The starting design was a 120-residue nanobody directed at a gas vesicle protein from Streptomyces, possibly a single domain of it. The modelling could not place the nanobody on this target with any confidence. All structures and outcomes here were computed, with effects on binding inferred from predicted complexes rather than measured.

Target sequence: MIGFVGWVLRRVVAEAERVYYDPATVQGELKALEEQLTSGLVDEAEFDRREDELLDRLAEVRRRNDGNGTA

Starting nanobody: QVQLQESGGGLVQPGGSLRLSCAASGSTDRIKIMGWYRQDPGKGRELVALITRRGVPDYAGSVKGRFTISRDNAKNTVYLEMSSLKPEDTAVYYCNADTLESAGILEDFWGQGTQVTVSS

Folding the sequences together gives this model.
């Protein structure tokens, strides 16, 4: 019965997408990155690079959540 | 504190073009994301475009292909080039700047708005 397995997989995928596009998830990663900087695990150049990656993701999250065009 | 000053709005015919500018001043070193929102009378604000510190743009579907956002980090200024304007683009356009004062804390700053009117 393929329908039950498909239903379960769709629910798992939907939950993963909800967590991924939650702004709190990106903010938590920014907090973790700041802690790595203050503990000396990354230097300022690496922090800036990884911060920019997270900021690009945050902008995408905002557009997906706030940009309600014809999509 | 961040202050935002919009300019470049006005009246234009359908099919016309406008360029909006938003100059940021004050504590600008912490600005991470800038963007444009617009508001029709009686509606909430709608995202138009965002641009990140490194210049990666993102657009609402209704304006993609017609509007271009760009950023001059040396001047702390963001631009919105609007072309192929339609009457439904009529709105007050607001500049927005987001700062990350520390990890997990976002602080939004808004301009006063500039009117764009597209009408024959």
């Amino acid at each position: 019965m393929i329908g039950f397995v498909g239903w379960v997989l769709r629910r798992v995928v939907a939950e993963a997408e909800r967590v991924y596009y939650d702004p709190a998830t990106v903010q938590g990663e920014l907090k973790a990155l700041e802690e790595q900087l203050t503990s000396g695990l990354v230097d300022e150049a690496e922090f800036d690079r990884r911060e920019d990656e997270l900021l690009d993701r945050l902008a995408e999250v905002r557009r997906r959540n706030d940009g309600n065009g014809t999509a | 504190q961040v202050q935002l000053q919009e300019s470049g709005g006005g009246l234009v015919q359908p099919g016309g073009s406008l360029r909006l500018s938003c100059a940021a001043s004050g504590s600008t070193d912490r600005i991470k994301i800038m963007g444009w929102y617009r508001q029709d009378p009686g509606k909430g604000r709608e995202l138009v475009a965002l641009i990140t510190r490194r210049g990666v743009p993102d657009y609402a579907g209704s304006v993609k292909g017609r509007f271009t956002i760009s950023r001059d980090n040396a001047k702390n200024t963001v631009y919105l080039e609007m072309s192929s304007l339609k009457p439904e683009d009529t709105a007050v356009y607001y500049c927005n700047a987001d700062t990350l004062e520390s990890a997990g804390i976002l602080e939004d700053f808004w301009g006063q708005g500039t009117q764009v009117t597209v009408s024959s």

Numbering runs sequentially along each chain, not by an antibody scheme. Changes were always made to the binder and compared with the reference, the best design up to that point.

## Trial 1: L50N and R54Q

The changes L50N and R54Q, both in CDR2, scored below the starting design. They replaced a hydrophobic and a positive side chain with neutral amides. Neither design had a reliable placement, so contacts could not explain the drop.

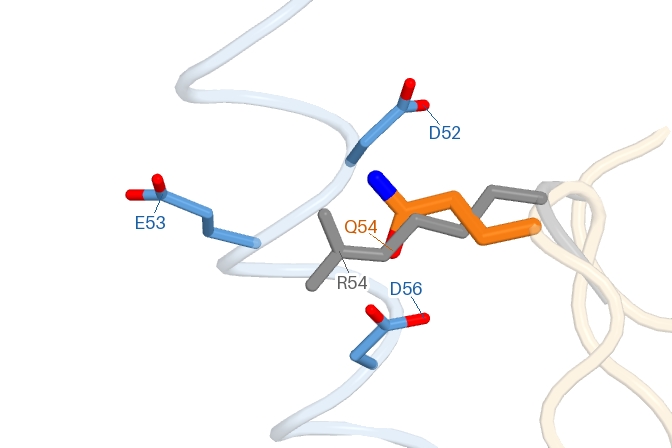
R54Q near target D52, E53 and D56, with the old side chain gray, the new one orange and the target's residues blue. Only one of the repeated predictions is pictured each time, with dashes for its possible hydrogen bonds; a bond that most other predictions lack is treated as absent in the text.

## Trial 2: I33V and A103L

Pairing I33V in CDR1 with A103L in CDR3 was disfavored by the calculation. One hydrophobic side chain shrank and the other grew, but the pose stayed uncertain and neither could be singled out.

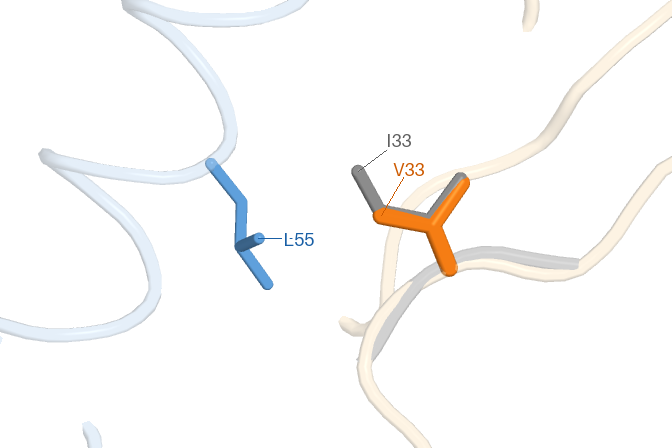
I33V near target L55, with the old binder laid onto the new pose.

## Trial 3: A103V

On its own, the CDR3 change A103V also scored below the starting design. Valine added branched bulk next to the backbone, though without a dependable pose the cause remained unclear.

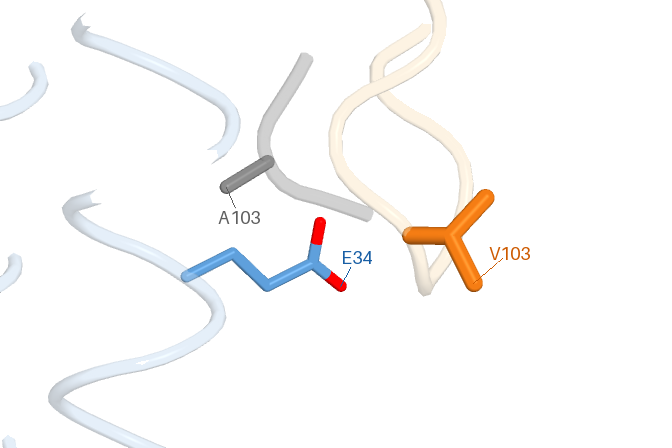
A103V near target E34, with the old binder overlaid on the new pose.

## Trial 4: D98E and S102G

Two CDR3 changes, D98E and S102G, together scored far above the starting design and became the reference. The nanobody now settled on a largely helical surface. Its E98 formed a salt bridge with target R62, while G102 only grazed target E34. Glutamate's longer reach or glycine's backbone freedom may have helped, but the gain belonged to the pair.

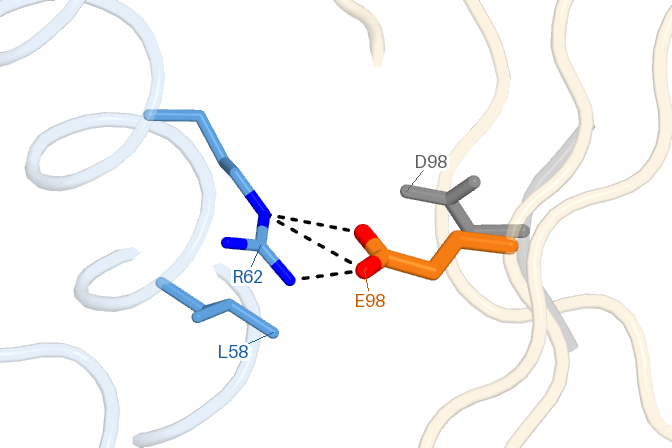
D98E beside target L58 and R62.

## Trial 5: I33V and R53Y

The calculation strongly disfavored I33V in CDR1 combined with R53Y in CDR2. In the reference, binder I33 lay against target L58 and A59, and binder R53 made salt bridges with target E51 and D52. With a shorter side chain at one site and no charge at the other, the pose became unreliable. Either change could have been responsible.

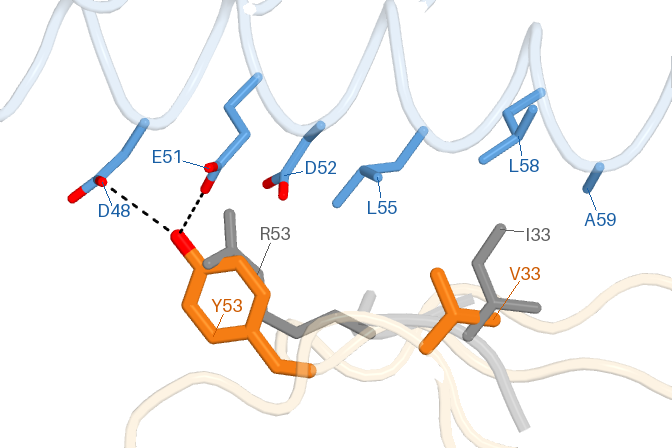
R53Y and I33V with target D48, E51, D52, L55, L58 and A59.

## Trial 6: R53K and A103G

R53K in CDR2 with A103G in CDR3 scored about level with the reference and was not kept. Lysine retained the charge but made no consistent contact, giving up the bridges to target E51 and D52 at no evident net cost. Binder G103 preserved the hydrogen bond to target E34, which came from the backbone and needed no side chain.

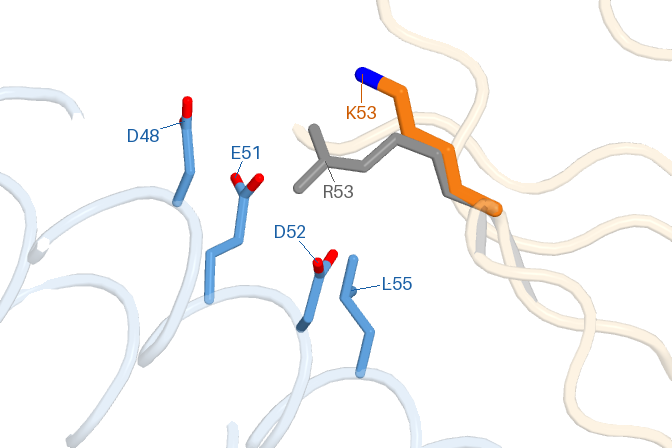
R53K facing target D48, E51, D52 and L55.

## Trial 7: D58V

The CDR2 change D58V was strongly favored by the calculation and was carried forward as the new reference. Aspartate had rested against target R63 and formed a salt bridge with it. Valine gave up the bridge but contacted both A59 and R63 of the target. A small nonpolar group probably suited the alanine and the arginine's hydrocarbon stem better than a charge that is costly to strip of water.

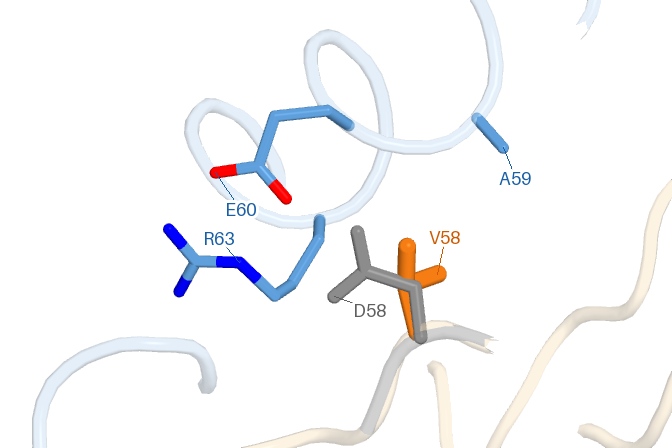
D58V next to target A59, E60 and R63.

## Trial 8: I33S

With I33S in CDR1, the design fell far below the reference. Isoleucine had covered target L58 and A59, whereas serine held no lasting contact. The small polar side chain presumably left this hydrophobic patch unfilled.

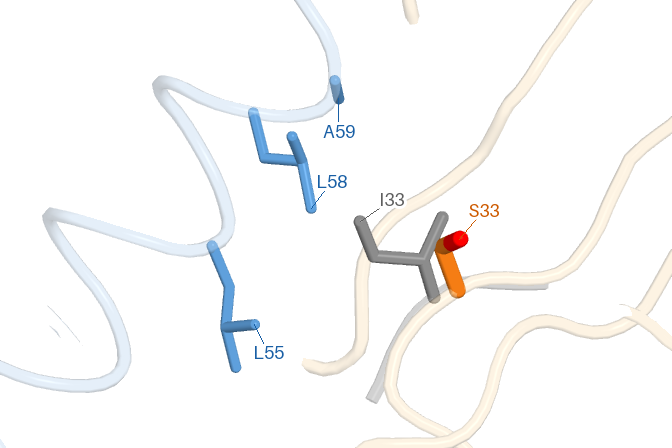
I33S opposite target L55, L58 and A59.

## Trial 9: R53K and G104P

Combining R53K in CDR2 with G104P in CDR3 was disfavored. This time lysine bridged to target E51 and touched L55, losing only the D52 bridge. Proline leaned on target K31, but the backbone hydrogen bond from binder position 104 to target Q27 disappeared. Binder A103 also lost its bond to target E34, and binder T52 its packing against target D56. Since R53K had been tolerated in trial 6, proline's rigid backbone was the likelier cause, though it was not isolated.

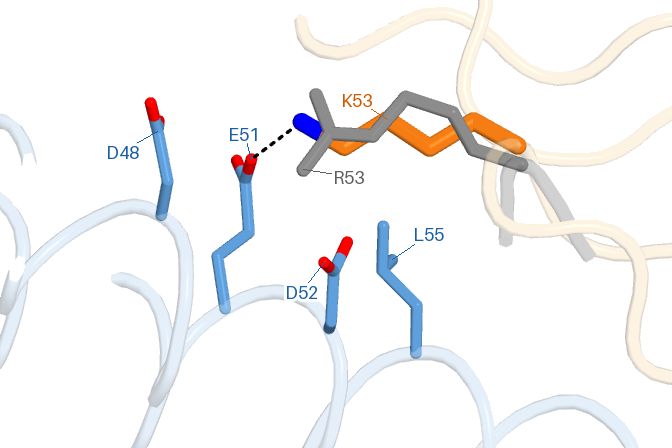
R53K among target D48, E51, D52 and L55.

## Trial 10: L50S and V56M

The CDR2 changes L50S and V56M scored far below the reference. Serine lost the leucine's contact with target R62, while methionine kept the valine's contact with target D56 and reached E60. Binder I33 came away from target L58 and A59, and framework L47 lost its backbone hydrogen bond to target D66. New contacts with target E51 and E53 apparently did not compensate for these losses.

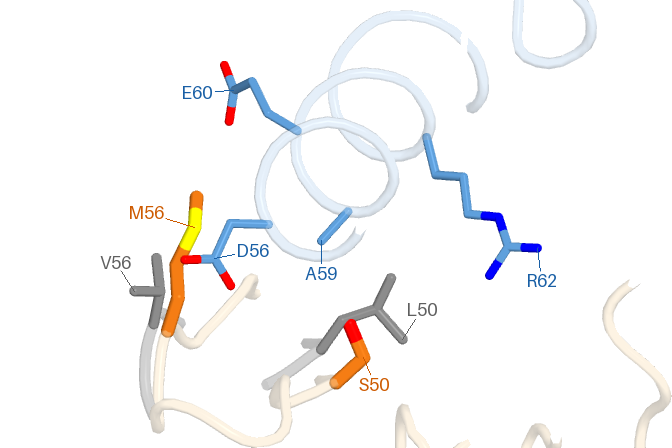
V56M and L50S with target D56, A59, E60 and R62.

## Trial 11: I33F

I33F in CDR1 was heavily disfavored by the calculation. Phenylalanine still met target L58 and A59 and added L55. Farther off, binder A103 gained target K31, while binder G104 and L106 lost target Q27. The ring may have been too bulky to let the binder seat as before, so wider hydrophobic contact brought no benefit.

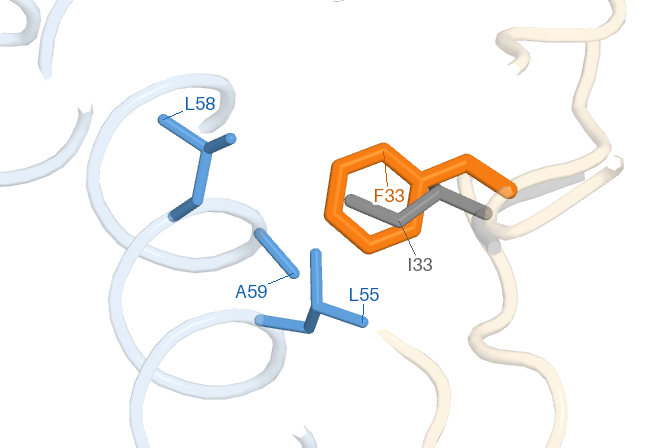
I33F against target L55, L58 and A59.

## Trial 12: I31L and T99V

I31L in CDR1 and T99V in CDR3 left the standing essentially unchanged, and the reference stayed. Neither position engaged the target consistently before or after. Binder L100 lost target L30, A103 gained target K31, and G104 and L106 again lost target Q27. Losing Q27 was therefore unlikely to explain the previous trial's drop by itself.

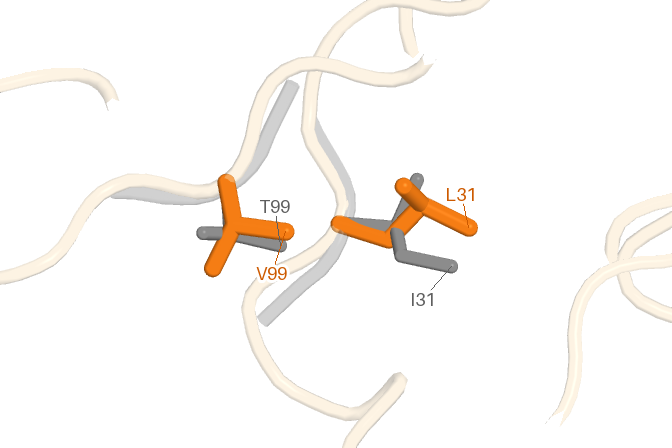
I31L and T99V, with no target residue close enough to be drawn.

## Trial 13: T52I

The CDR2 change T52I scored below the reference. Threonine had both touched target D56 and hydrogen-bonded to it. Isoleucine contacted target L55 and D56 but had no hydroxyl to offer. Binder R54 switched its salt bridge from target D56 to D52, binder V56 lost target D56, and binder I33 lost target A59. The small polar threonine seemed to organize the contacts around that aspartate.

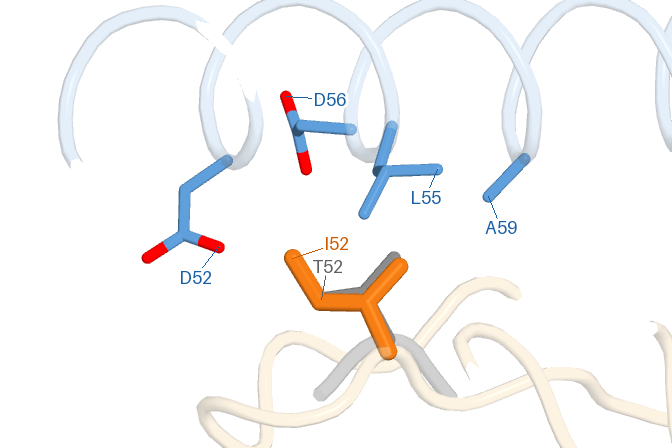
T52I near target D52, L55, D56 and A59.

## Trial 14: L100I

The calculation barely distinguished L100I in CDR3 from the reference, which was retained. Both isomers lay against target L30, and binder R53 picked up a contact with target L55. Either branching pattern appeared to serve this hydrophobic contact.

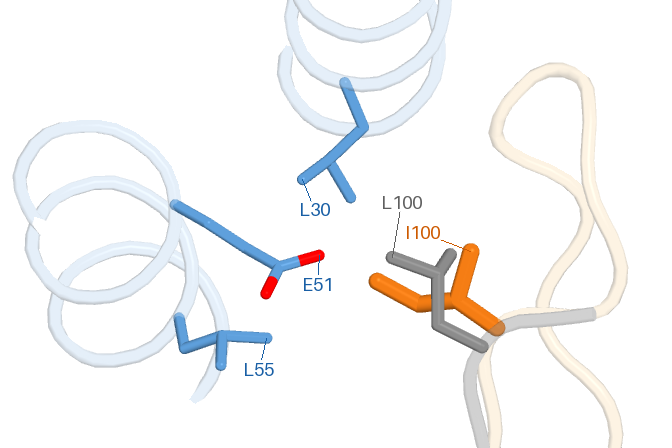
L100I with target L30, E51 and L55.

## Trial 15: L50Q

L50Q in CDR2 was disfavored. Glutamine replaced the leucine's packing against target R62 with a hydrogen bond. As in trial 10, binder I33 left target L58 and A59, and binder L47 lost its bond to target D66, while contacts appeared at target E51 and E53. The same shift with two polar replacements suggested that leucine helped seat the neighboring contacts.

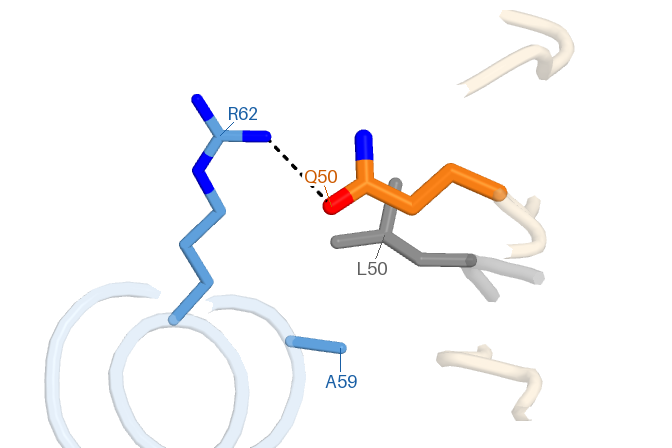
L50Q beside target A59 and R62.

## Trial 16: G102R

G102R in CDR3 scored on a par with the reference and was not adopted. Like glycine, arginine only brushed target E34, forming no salt bridge despite the opposite charges. The position seemed peripheral, with no strict need for glycine.

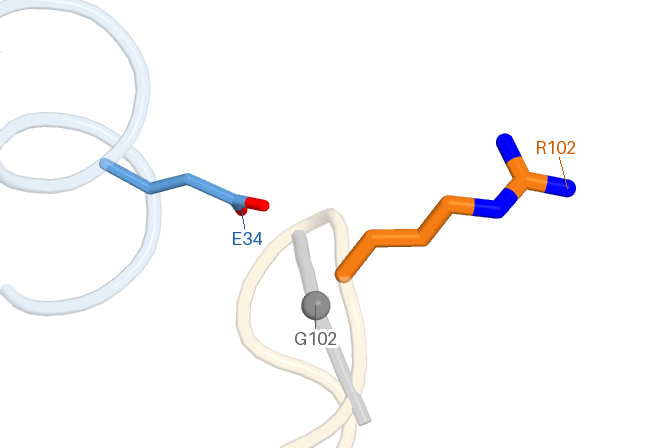
G102R near target E34.

## Trial 17: E98D and G104T

Together, the CDR3 changes E98D and G104T came in below the reference. Aspartate kept the salt bridge to target R62 and also lay against it, so the bridge did not require glutamate's length. Threonine lost the glycine's backbone bond to target Q27. Binder A103 exchanged its bond to target E34 for contact with L30, and binder L106 lost target Q27 and L58. As with proline, replacing G104 may have distorted the loop, although E98D could have contributed.

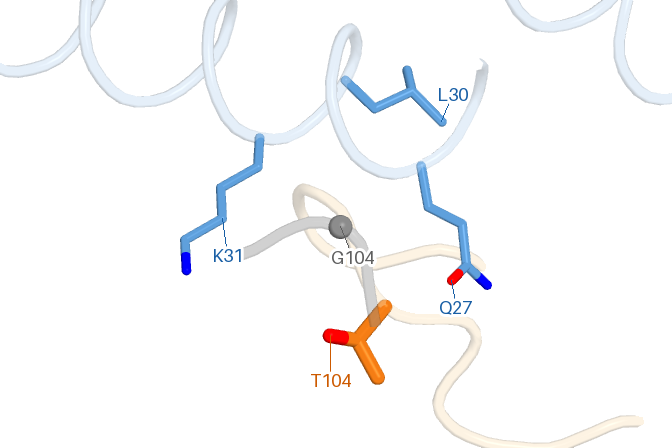
G104T near target Q27, L30 and K31.

## Trial 18: V58W

The CDR2 change V58W scored far below the reference. Valine had fitted against target A59 and R63, but with tryptophan the binder could no longer be placed confidently. The large ring probably exceeded the available room.

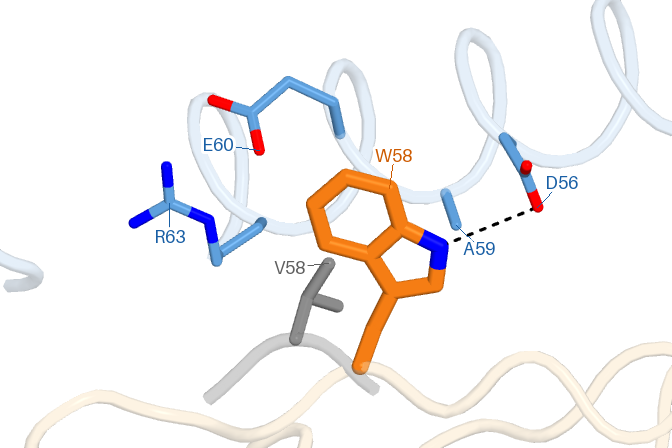
V58W with target D56, A59, E60 and R63.

## The resulting design

The best design was the reference from trial 7, carrying D58V, D98E and S102G. It scored far above the start, and its interface was predicted with moderate confidence.

Final nanobody: QVQLQESGGGLVQPGGSLRLSCAASGSTDRIKIMGWYRQDPGKGRELVALITRRGVPVYAGSVKGRFTISRDNAKNTVYLEMSSLKPEDTAVYYCNAETLEGAGILEDFWGQGTQVTVSS

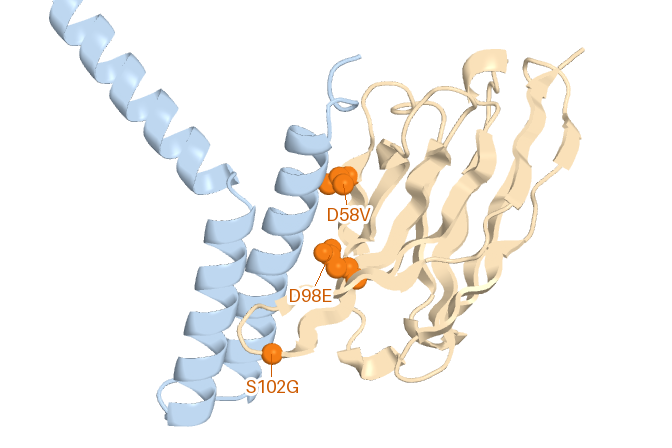
The whole final complex, with the target pale blue, the binder pale orange and the side chains that differ from the start as orange spheres.

## What the target wants

The predictions favored closely fitting aliphatic side chains against target L58, A59 and the arginines R62 and R63. On the binder, that meant isoleucine at 33, leucine at 50 and valine at 58, the last being the one gain traced to a single change. Polar replacements at 33 and 50 and aromatic rings at 33 and 58 were disfavored, and valine outscored aspartate at 58 despite the lost salt bridge.

Around this core, the models paired the target's acidic residues with polar partners. Binder T52 and R54 engaged target D56, and the hydroxyl at 52 appeared worth keeping. Binder K32 bridged to target E51, and R53 to E51 and D52, with lysine tolerated at 53 in one pairing. An acidic side chain at binder 98 met target R62. Framework E46 and L47 bonded to target N68 and D66, but were never varied.

In CDR3, the predictions accepted leucine or isoleucine at 100 against target L30, and alanine or glycine at 103, whose backbone bonded to target E34. They leaned toward keeping G104, although it was only replaced in paired changes. Binder positions 31, 99 and 102 looked permissive. Overall, the calculation favored preserving the fit of the core over added bulk or new contacts that displaced it.